Interviewer: A tyrosine sits on a strand of this target, a PaaI family thioesterase, facing an 85-residue minibinder.

The target is: MANNTIDTSLAEKSITKNRAEHEQAVDPRTLSGLELLTALIDQQVPPPSIADTMGVYLVEVREGYAKFQATASAQHLNPMGGVHGGFACTALDSATGCAVHTMLKPGEGYGTIDINVKMMRPIPVGKTLYAESQVINMSKSLGVSEGKLVDDEGKLYAYASCTCKIIR

The starting binder is: NESNRRQIRRLQYKLKILMYEFFGSLMQKYEEENPDGGDPAEQREAYRKAYEEEQKYMRELDDMDIEELEEKLAEIEAQLAELQQ

A model of the two together, with the target as the first chain:
Amino acid sequence: MANNTIDTSLAEKSITKNRAEHEQAVDPRTLSGLELLTALIDQQVPPPSIADTMGVYLVEVREGYAKFQATASAQHLNPMGGVHGGFACTALDSATGCAVHTMLKPGEGYGTIDINVKMMRPIPVGKTLYAESQVINMSKSLGVSEGKLVDDEGKLYAYASCTCKIIR
Amino acid sequence: NESNRRQIRRLQYKLKILMYEFFGSLMQKYEEENPDGGDPAEQREAYRKAYEEEQKYMRELDDMDIEELEEKLAEIEAQLAELQQ
Repeated sequence: MANNTIDTSLAEKSITKNRAEHEQAVDPRTLSGLELLTALIDQQVPPPSIADTMGVYLVEVREGYAKFQATASAQHLNPMGGVHGGFACTALDSATGCAVHTMLKPGEGYGTIDINVKMMRPIPVGKTLYAESQVINMSKSLGVSEGKLVDDEGKLYAYASCTCKIIR
Repeated sequence: NESNRRQIRRLQYKLKILMYEFFGSLMQKYEEENPDGGDPAEQREAYRKAYEEEQKYMRELDDMDIEELEEKLAEIEAQLAELQQ
């Protein structure tokens, strides 16, 4: 049988070159989740591309807590002209996942198993909202968090519960 | 030089947050002036124009140096203060 293994040496060289070209003191693999997300807010690491796509930006983290600013624009509408429910889902998925992420040690990861979102109020186009999340429980294999999408007066637009698998 | 690239990224991140807030405030002002939505075709056109302006500003950030980004930041902060009075 012919060996079809792809040569990875070029990929390894590209990864090494990218690190040198960016000259960052921060290596994400050595950071706890809280340290990594703090570095993201400080722009020592790049934000995920979905932030610009959805207008959802991480603005605060603490142990077991994450806060995003979320502002729906004309690109987030459903066919009837209202803000698509997926906007709220993305904001709350980001917050609930990041809250769990803040509890993780270097090298640990997570993946969302389940998120349940309750839509409480229609989201106005252009209204700045905040997706805030707190961890409810951490076990060896699961992280559980809840989140709320609120305005600056605390009015509730959506609520989520989230379960993440912890990957060691 | 790495310090400059990091500073550019920090300014861009802050500006993106503020630009969404600014364009959001303009859309909210439109909604206040048209409480029943107005003519649906006019509303869709207003939202298309707002989206195109948002995308233009987002693209412009990618090409700005630190001095330009700082000037834009001061501009957007002043515009937000005026809208929120």

What surrounds that tyrosine?

Designer: The target's Tyr57 is flanked by Asp52, a loop carrying Gln43 and another running from Pro124 to Lys127. The binder's first helix lies across them, and its second meets the target near Ser73 and Gln75. Every structure and outcome here is a computed prediction, unchecked by experiment.

Interviewer: The first step is Tyr20Thr. The binder's Tyr20 touches the target's Gly55, Tyr57 and Thr71, and hydrogen-bonds to Gln75 and the Asp52 backbone. How would affinity compare?

Designer: It is predicted to be far higher, making this the running best. Threonine keeps only the Thr71 contact, but the binder's Arg9 now reaches the target's Glu21 and His22, and its Ile17 reaches Val59. Removing the bulky ring may let the helix settle better.

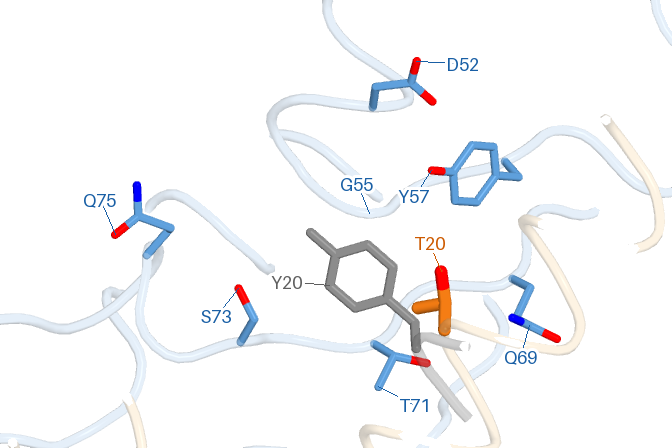
Tyr20Thr near the target's Asp52, Tyr57, Thr71 and Gln75, with the old side chain gray, the new one orange and target residues blue. Here and below, any dashes link polar atoms that lie close in one sampled model; the description keeps to bonds found in a majority of the models.

Interviewer: Lys16 forms a salt bridge with the target's Asp52 and rests against Tyr57. Is Lys16Asn predicted to bind more strongly?

Designer: No, more weakly. Asparagine still meets Tyr57, but loses the salt bridge, which is the likely cost.

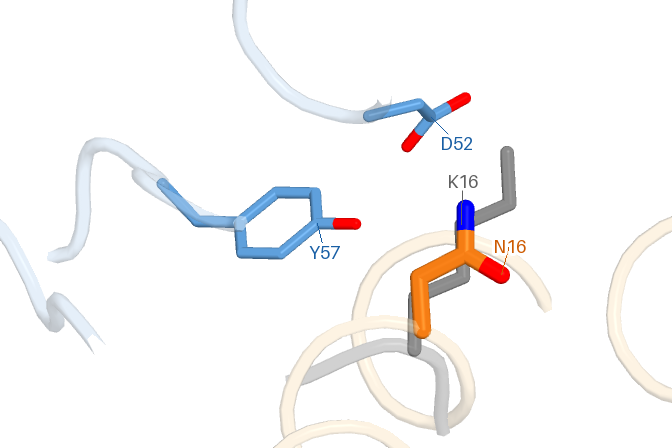
Lys16Asn beside the target's Asp52 and Tyr57.

Interviewer: Gln28 hydrogen-bonds to the backbone of the target's Val125 and lies against Gly126 and Lys127. Which way would Gln28Met move binding?

Designer: Probably nowhere; the prediction stays flat. Methionine keeps the Gly126 and Lys127 contacts without the hydrogen bond, so that bond seems dispensable.

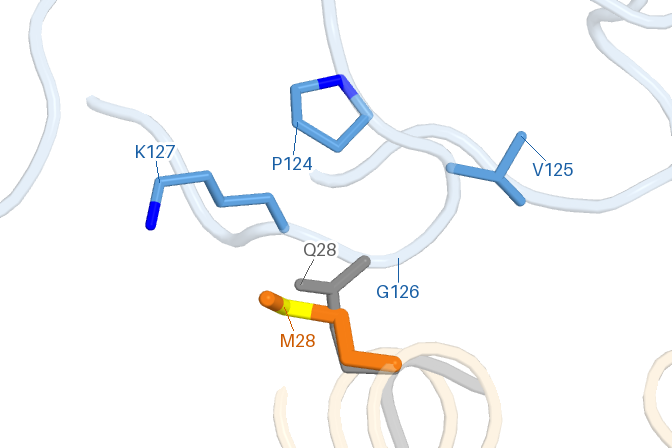
Gln28Met at the target's loop from Pro124 to Lys127.

Interviewer: Imagine Lys16Leu, replacing that same partner of the target's Asp52 and Tyr57. How would affinity compare?

Designer: Far lower in the prediction, with no reliable placement of the binder. Leucine cannot pair with Asp52, and may crowd the carboxylate with a nonpolar group.

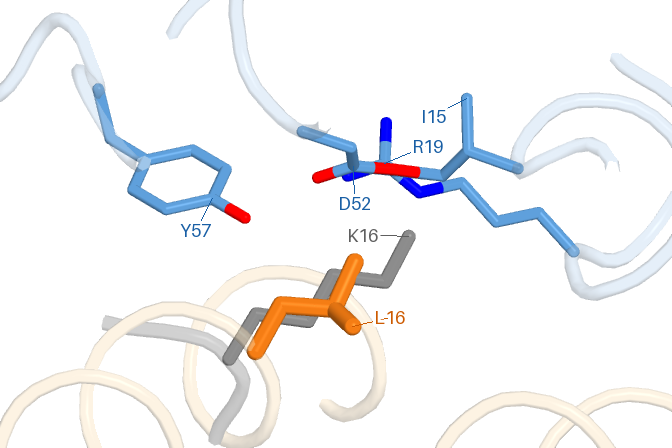
Lys16Leu near the target's Ile15, Arg19, Asp52 and Tyr57.

Interviewer: Take Arg5Phe/Tyr13Glu/Gln28Arg. Arg5 hydrogen-bonds to the target's Gln24, and Gln28 meets the Val125 loop. Tyr13 nestles among the target's Gln43, Pro47 and Tyr57, hydrogen-bonding to the Leu58 backbone. Is binding predicted to strengthen?

Designer: No, it appears far weaker, and the binding mode becomes uncertain. A charge in the tyrosine's niche is a plausible cause, but the three mutations cannot be separated.

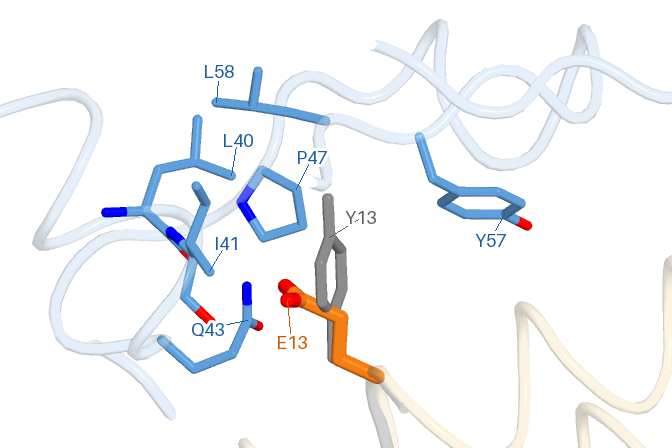
Tyr13Glu, laid onto the earlier design's pose, near the target's Gln43, Pro47, Tyr57 and Leu58.

Interviewer: What about Arg9Val/Tyr13Leu/Lys16Asn? Arg9 hydrogen-bonds to the backbone at the target's Glu21 and Gln43 and touches His22, while Tyr13 and Lys16 both meet the target's Tyr57. Which way would binding go?

Designer: Sharply downward, most likely, and no trustworthy arrangement emerges. Lys16Asn is already unfavorable alone. Losing the other two side chains' hydrogen bonds may add to that, though their shares are unknown.

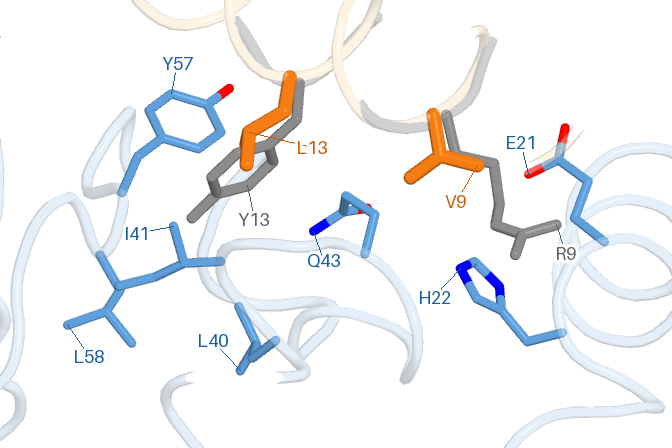
Tyr13Leu and Arg9Val, laid onto the earlier design's pose, near the target's Glu21, His22, Gln43, Tyr57 and Leu58.

Interviewer: Suppose only Arg9His changes, at that position facing the target's Glu21, His22 and Gln43. How would affinity compare?

Designer: It is predicted to be comparable, so arginine stays. Histidine touches all three and trades the backbone hydrogen bonds for one to His22, apparently an even exchange.

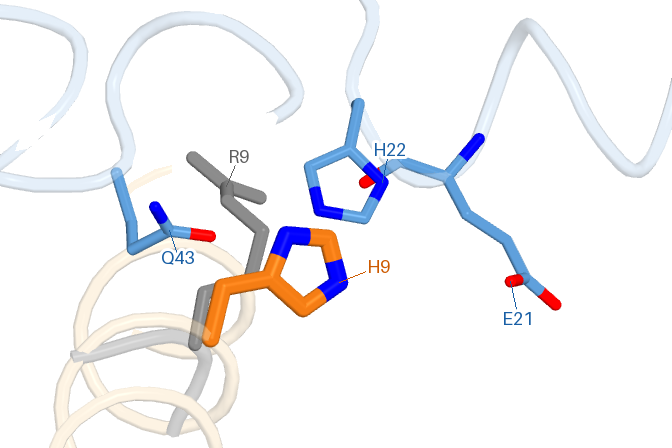
Arg9His beside the target's Glu21, His22 and Gln43.

Interviewer: Arg6 has a salt bridge to the target's Asp42 and leans on Gln44. Is Arg6Leu predicted to bind more strongly?

Designer: Yes, and it becomes the running best. Leucine keeps the Gln44 contact, while the binder's Arg10 gains a hydrogen bond to the Asp42 backbone. The links from its Arg9 to Glu21 and His22, and from its Ile17 to Val59, disappear. Perhaps leucine covers Gln44 adequately while Arg10 takes over at Asp42.

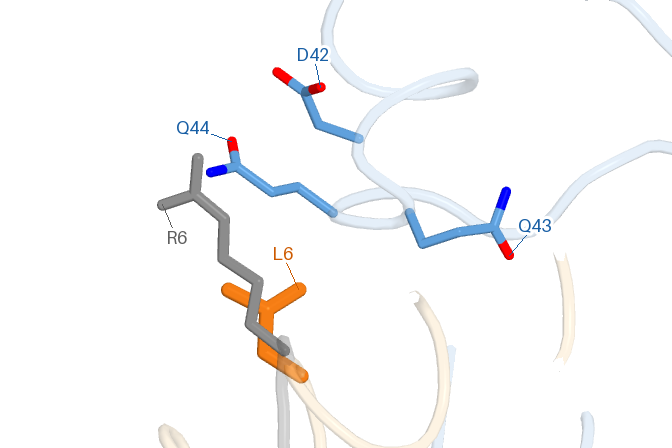
Arg6Leu beside the target's Asp42, Gln43 and Gln44.

Interviewer: Met58, on the binder's second helix, has no lasting contact with the target. Where would Met58Phe take binding?

Designer: Probably nowhere, by the prediction. The ring only grazes the target's Tyr57, seemingly too little to matter, and methionine stays.

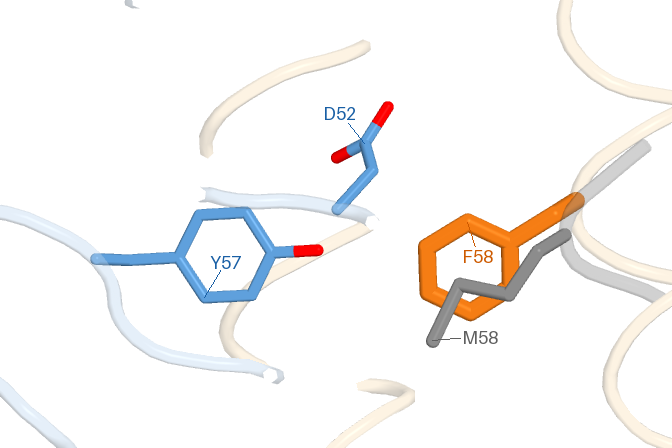
Met58Phe near the target's Asp52 and Tyr57.

Interviewer: Imagine Gln28Asp, where glutamine currently rests on the target's Gly126 and Lys127. How would affinity compare?

Designer: The modelled affinity is far lower. Aspartate holds no stable contact, despite the nearby lysine. It is probably too short and too strongly hydrated to lie along this loop.

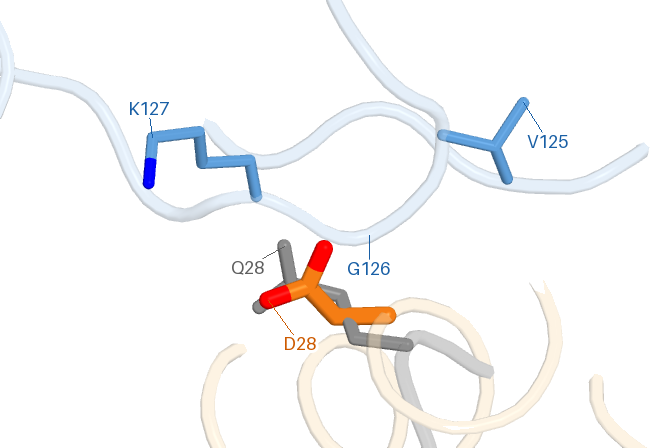
Gln28Asp near the target's Val125, Gly126 and Lys127.

Interviewer: Glu54 just brushes the target's Ser73. Is Glu54Ala predicted to bind more strongly?

Designer: No, more weakly. Alanine loses that touch, although the binder's Arg9 regains its bond to the target's Glu21 and its Tyr51 reaches Ala74. These contacts don't explain the decline.

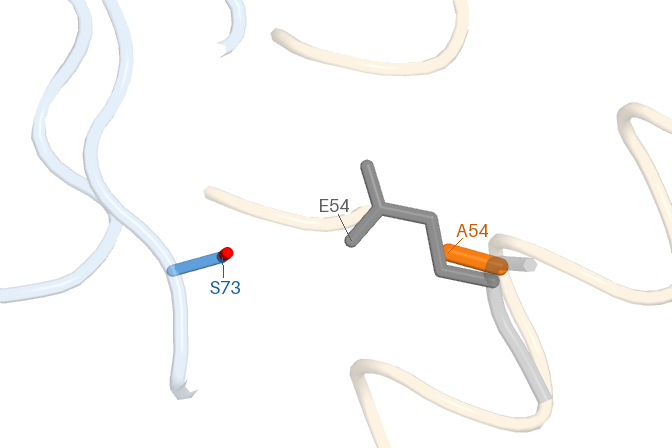
Glu54Ala near the target's Ser73.

Interviewer: Consider Ile17Ser/Thr20Met/Gly24Asn. Ile17 lies against the target's Tyr57, with a backbone hydrogen bond to Gln69. Thr20 touches the target's Thr71, and Gly24 skims Thr71 and Gly126. Which way would binding move?

Designer: Steeply downward in the prediction, with no dependable docking. Larger residues at 20 and 24 could crowd the target, and serine offers Tyr57 less cover, but no single mutation can be blamed.

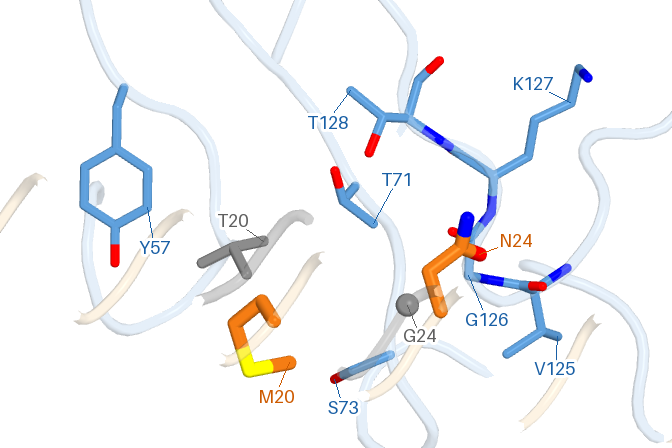
Thr20Met and Gly24Asn, laid onto the earlier design's pose, near the target's Tyr57, Thr71, Ser73 and Gly126.

Interviewer: And Ile17Gln alone, at that contact with the target's Tyr57 and Gln69? How would affinity compare?

Designer: Lower, as predicted. Both contacts survive, but the binder shifts position. A branched, nonpolar side chain probably seats against the ring better than a flexible amide.

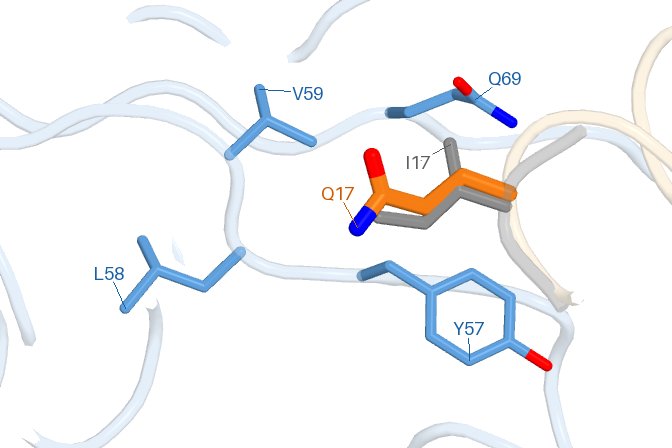
Ile17Gln beside the target's Tyr57, Leu58, Val59 and Gln69.

Interviewer: Take Phe22Tyr/Gln28Tyr/Glu54His. Phe22 has no persistent target contact, Gln28 meets the target's Gly126 and Lys127, and Glu54 grazes Ser73. Is stronger binding predicted?

Designer: Yes, and all three enter the running best. Tyr28 keeps both contacts and adds the target's Pro124, while Tyr22 and His54 hold none. The binder's Thr20, Met27 and Met58 also gain contacts with the target's Tyr57, Ser73 and Asp52, respectively. A broad ring across the loop is an attractive explanation, but this step doesn't isolate it.

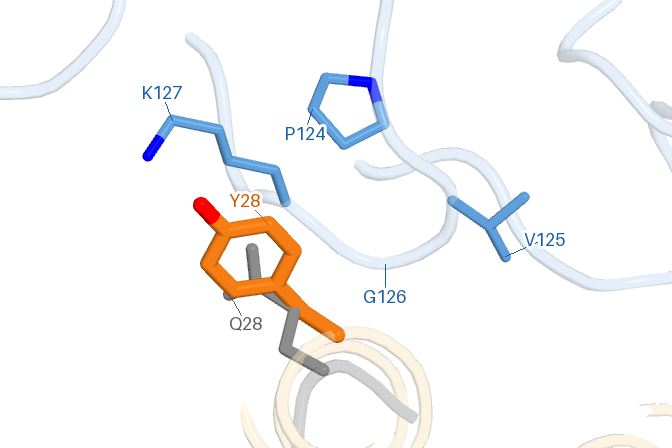
Gln28Tyr at the target's Pro124, Val125, Gly126 and Lys127.

Interviewer: Tyr13 still sits among the target's Gln43, Pro47 and Tyr57, bonded to the Leu58 backbone. Which way would Tyr13Met move binding?

Designer: Far downward, the prediction says. Methionine touches the same three neighbors but loses the hydrogen bond, and new contacts from the binder's Arg10 to Gln43 and its Tyr47 to Leu77 don't compensate. The niche seems to need the ring, its hydroxyl or both, which also fits the variants carrying glutamate or leucine here.

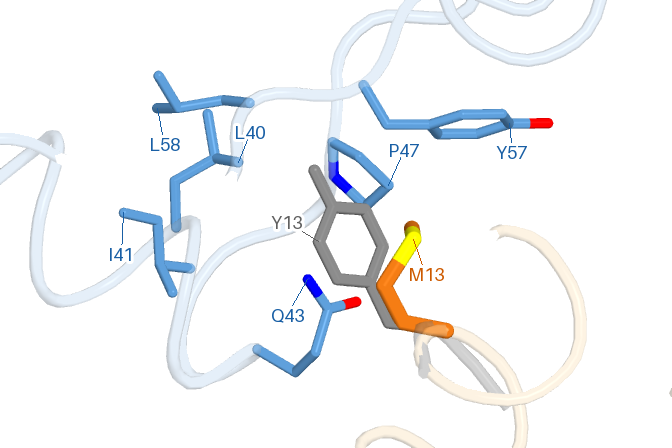
Tyr13Met among the target's Gln43, Pro47, Tyr57 and Leu58.

Interviewer: Which design comes out best overall?

Designer: The one carrying Arg6Leu/Tyr20Thr/Phe22Tyr/Gln28Tyr/Glu54His, predicted to bind far better than the start, with a confidently modelled interface.

Its sequence is: NESNRLQIRRLQYKLKILMTEYFGSLMYKYEEENPDGGDPAEQREAYRKAYEEHQKYMRELDDMDIEELEEKLAEIEAQLAELQQ

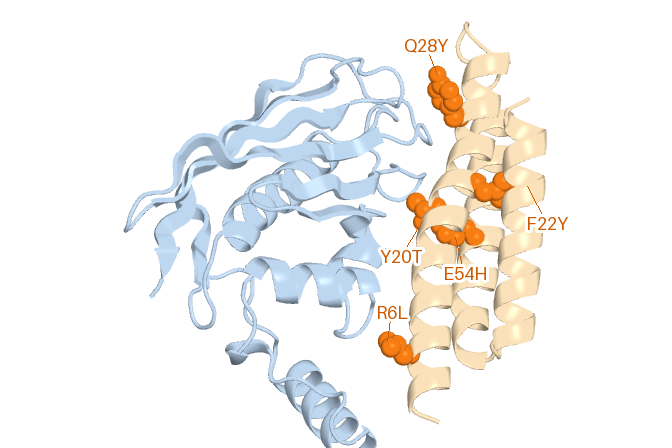
The final complex, with the target pale blue, the binder pale orange and side chains that differ from the start as orange spheres.

Interviewer: So what does this target want from a binder?

Designer: The predictions favor surrounding the target's Tyr57 with the binder's Tyr13, Lys16 and Ile17. That means a tyrosine bonding to the Leu58 backbone, a positive charge for Asp52 and a branched hydrophobe against the ring. At binder position 20, small threonine is much preferred to tyrosine.

Toward one end, they favor Leu6 against the target's Gln44, with Arg10 engaging Asp42, while position 9 accepts arginine or histidine. Toward the other, position 28 suits a side chain long enough to cover the target's Gly126 and Lys127: glutamine, methionine or, alongside its companion mutations, tyrosine. The binder's Met27, Tyr47 and Tyr51 add contacts around the target's Val125, Ala74 and Gln75, though none is varied here.

The predictions argue against replacing the binder's Tyr13, removing the charge at 16, or placing glutamine at 17, aspartate at 28 or alanine at 54.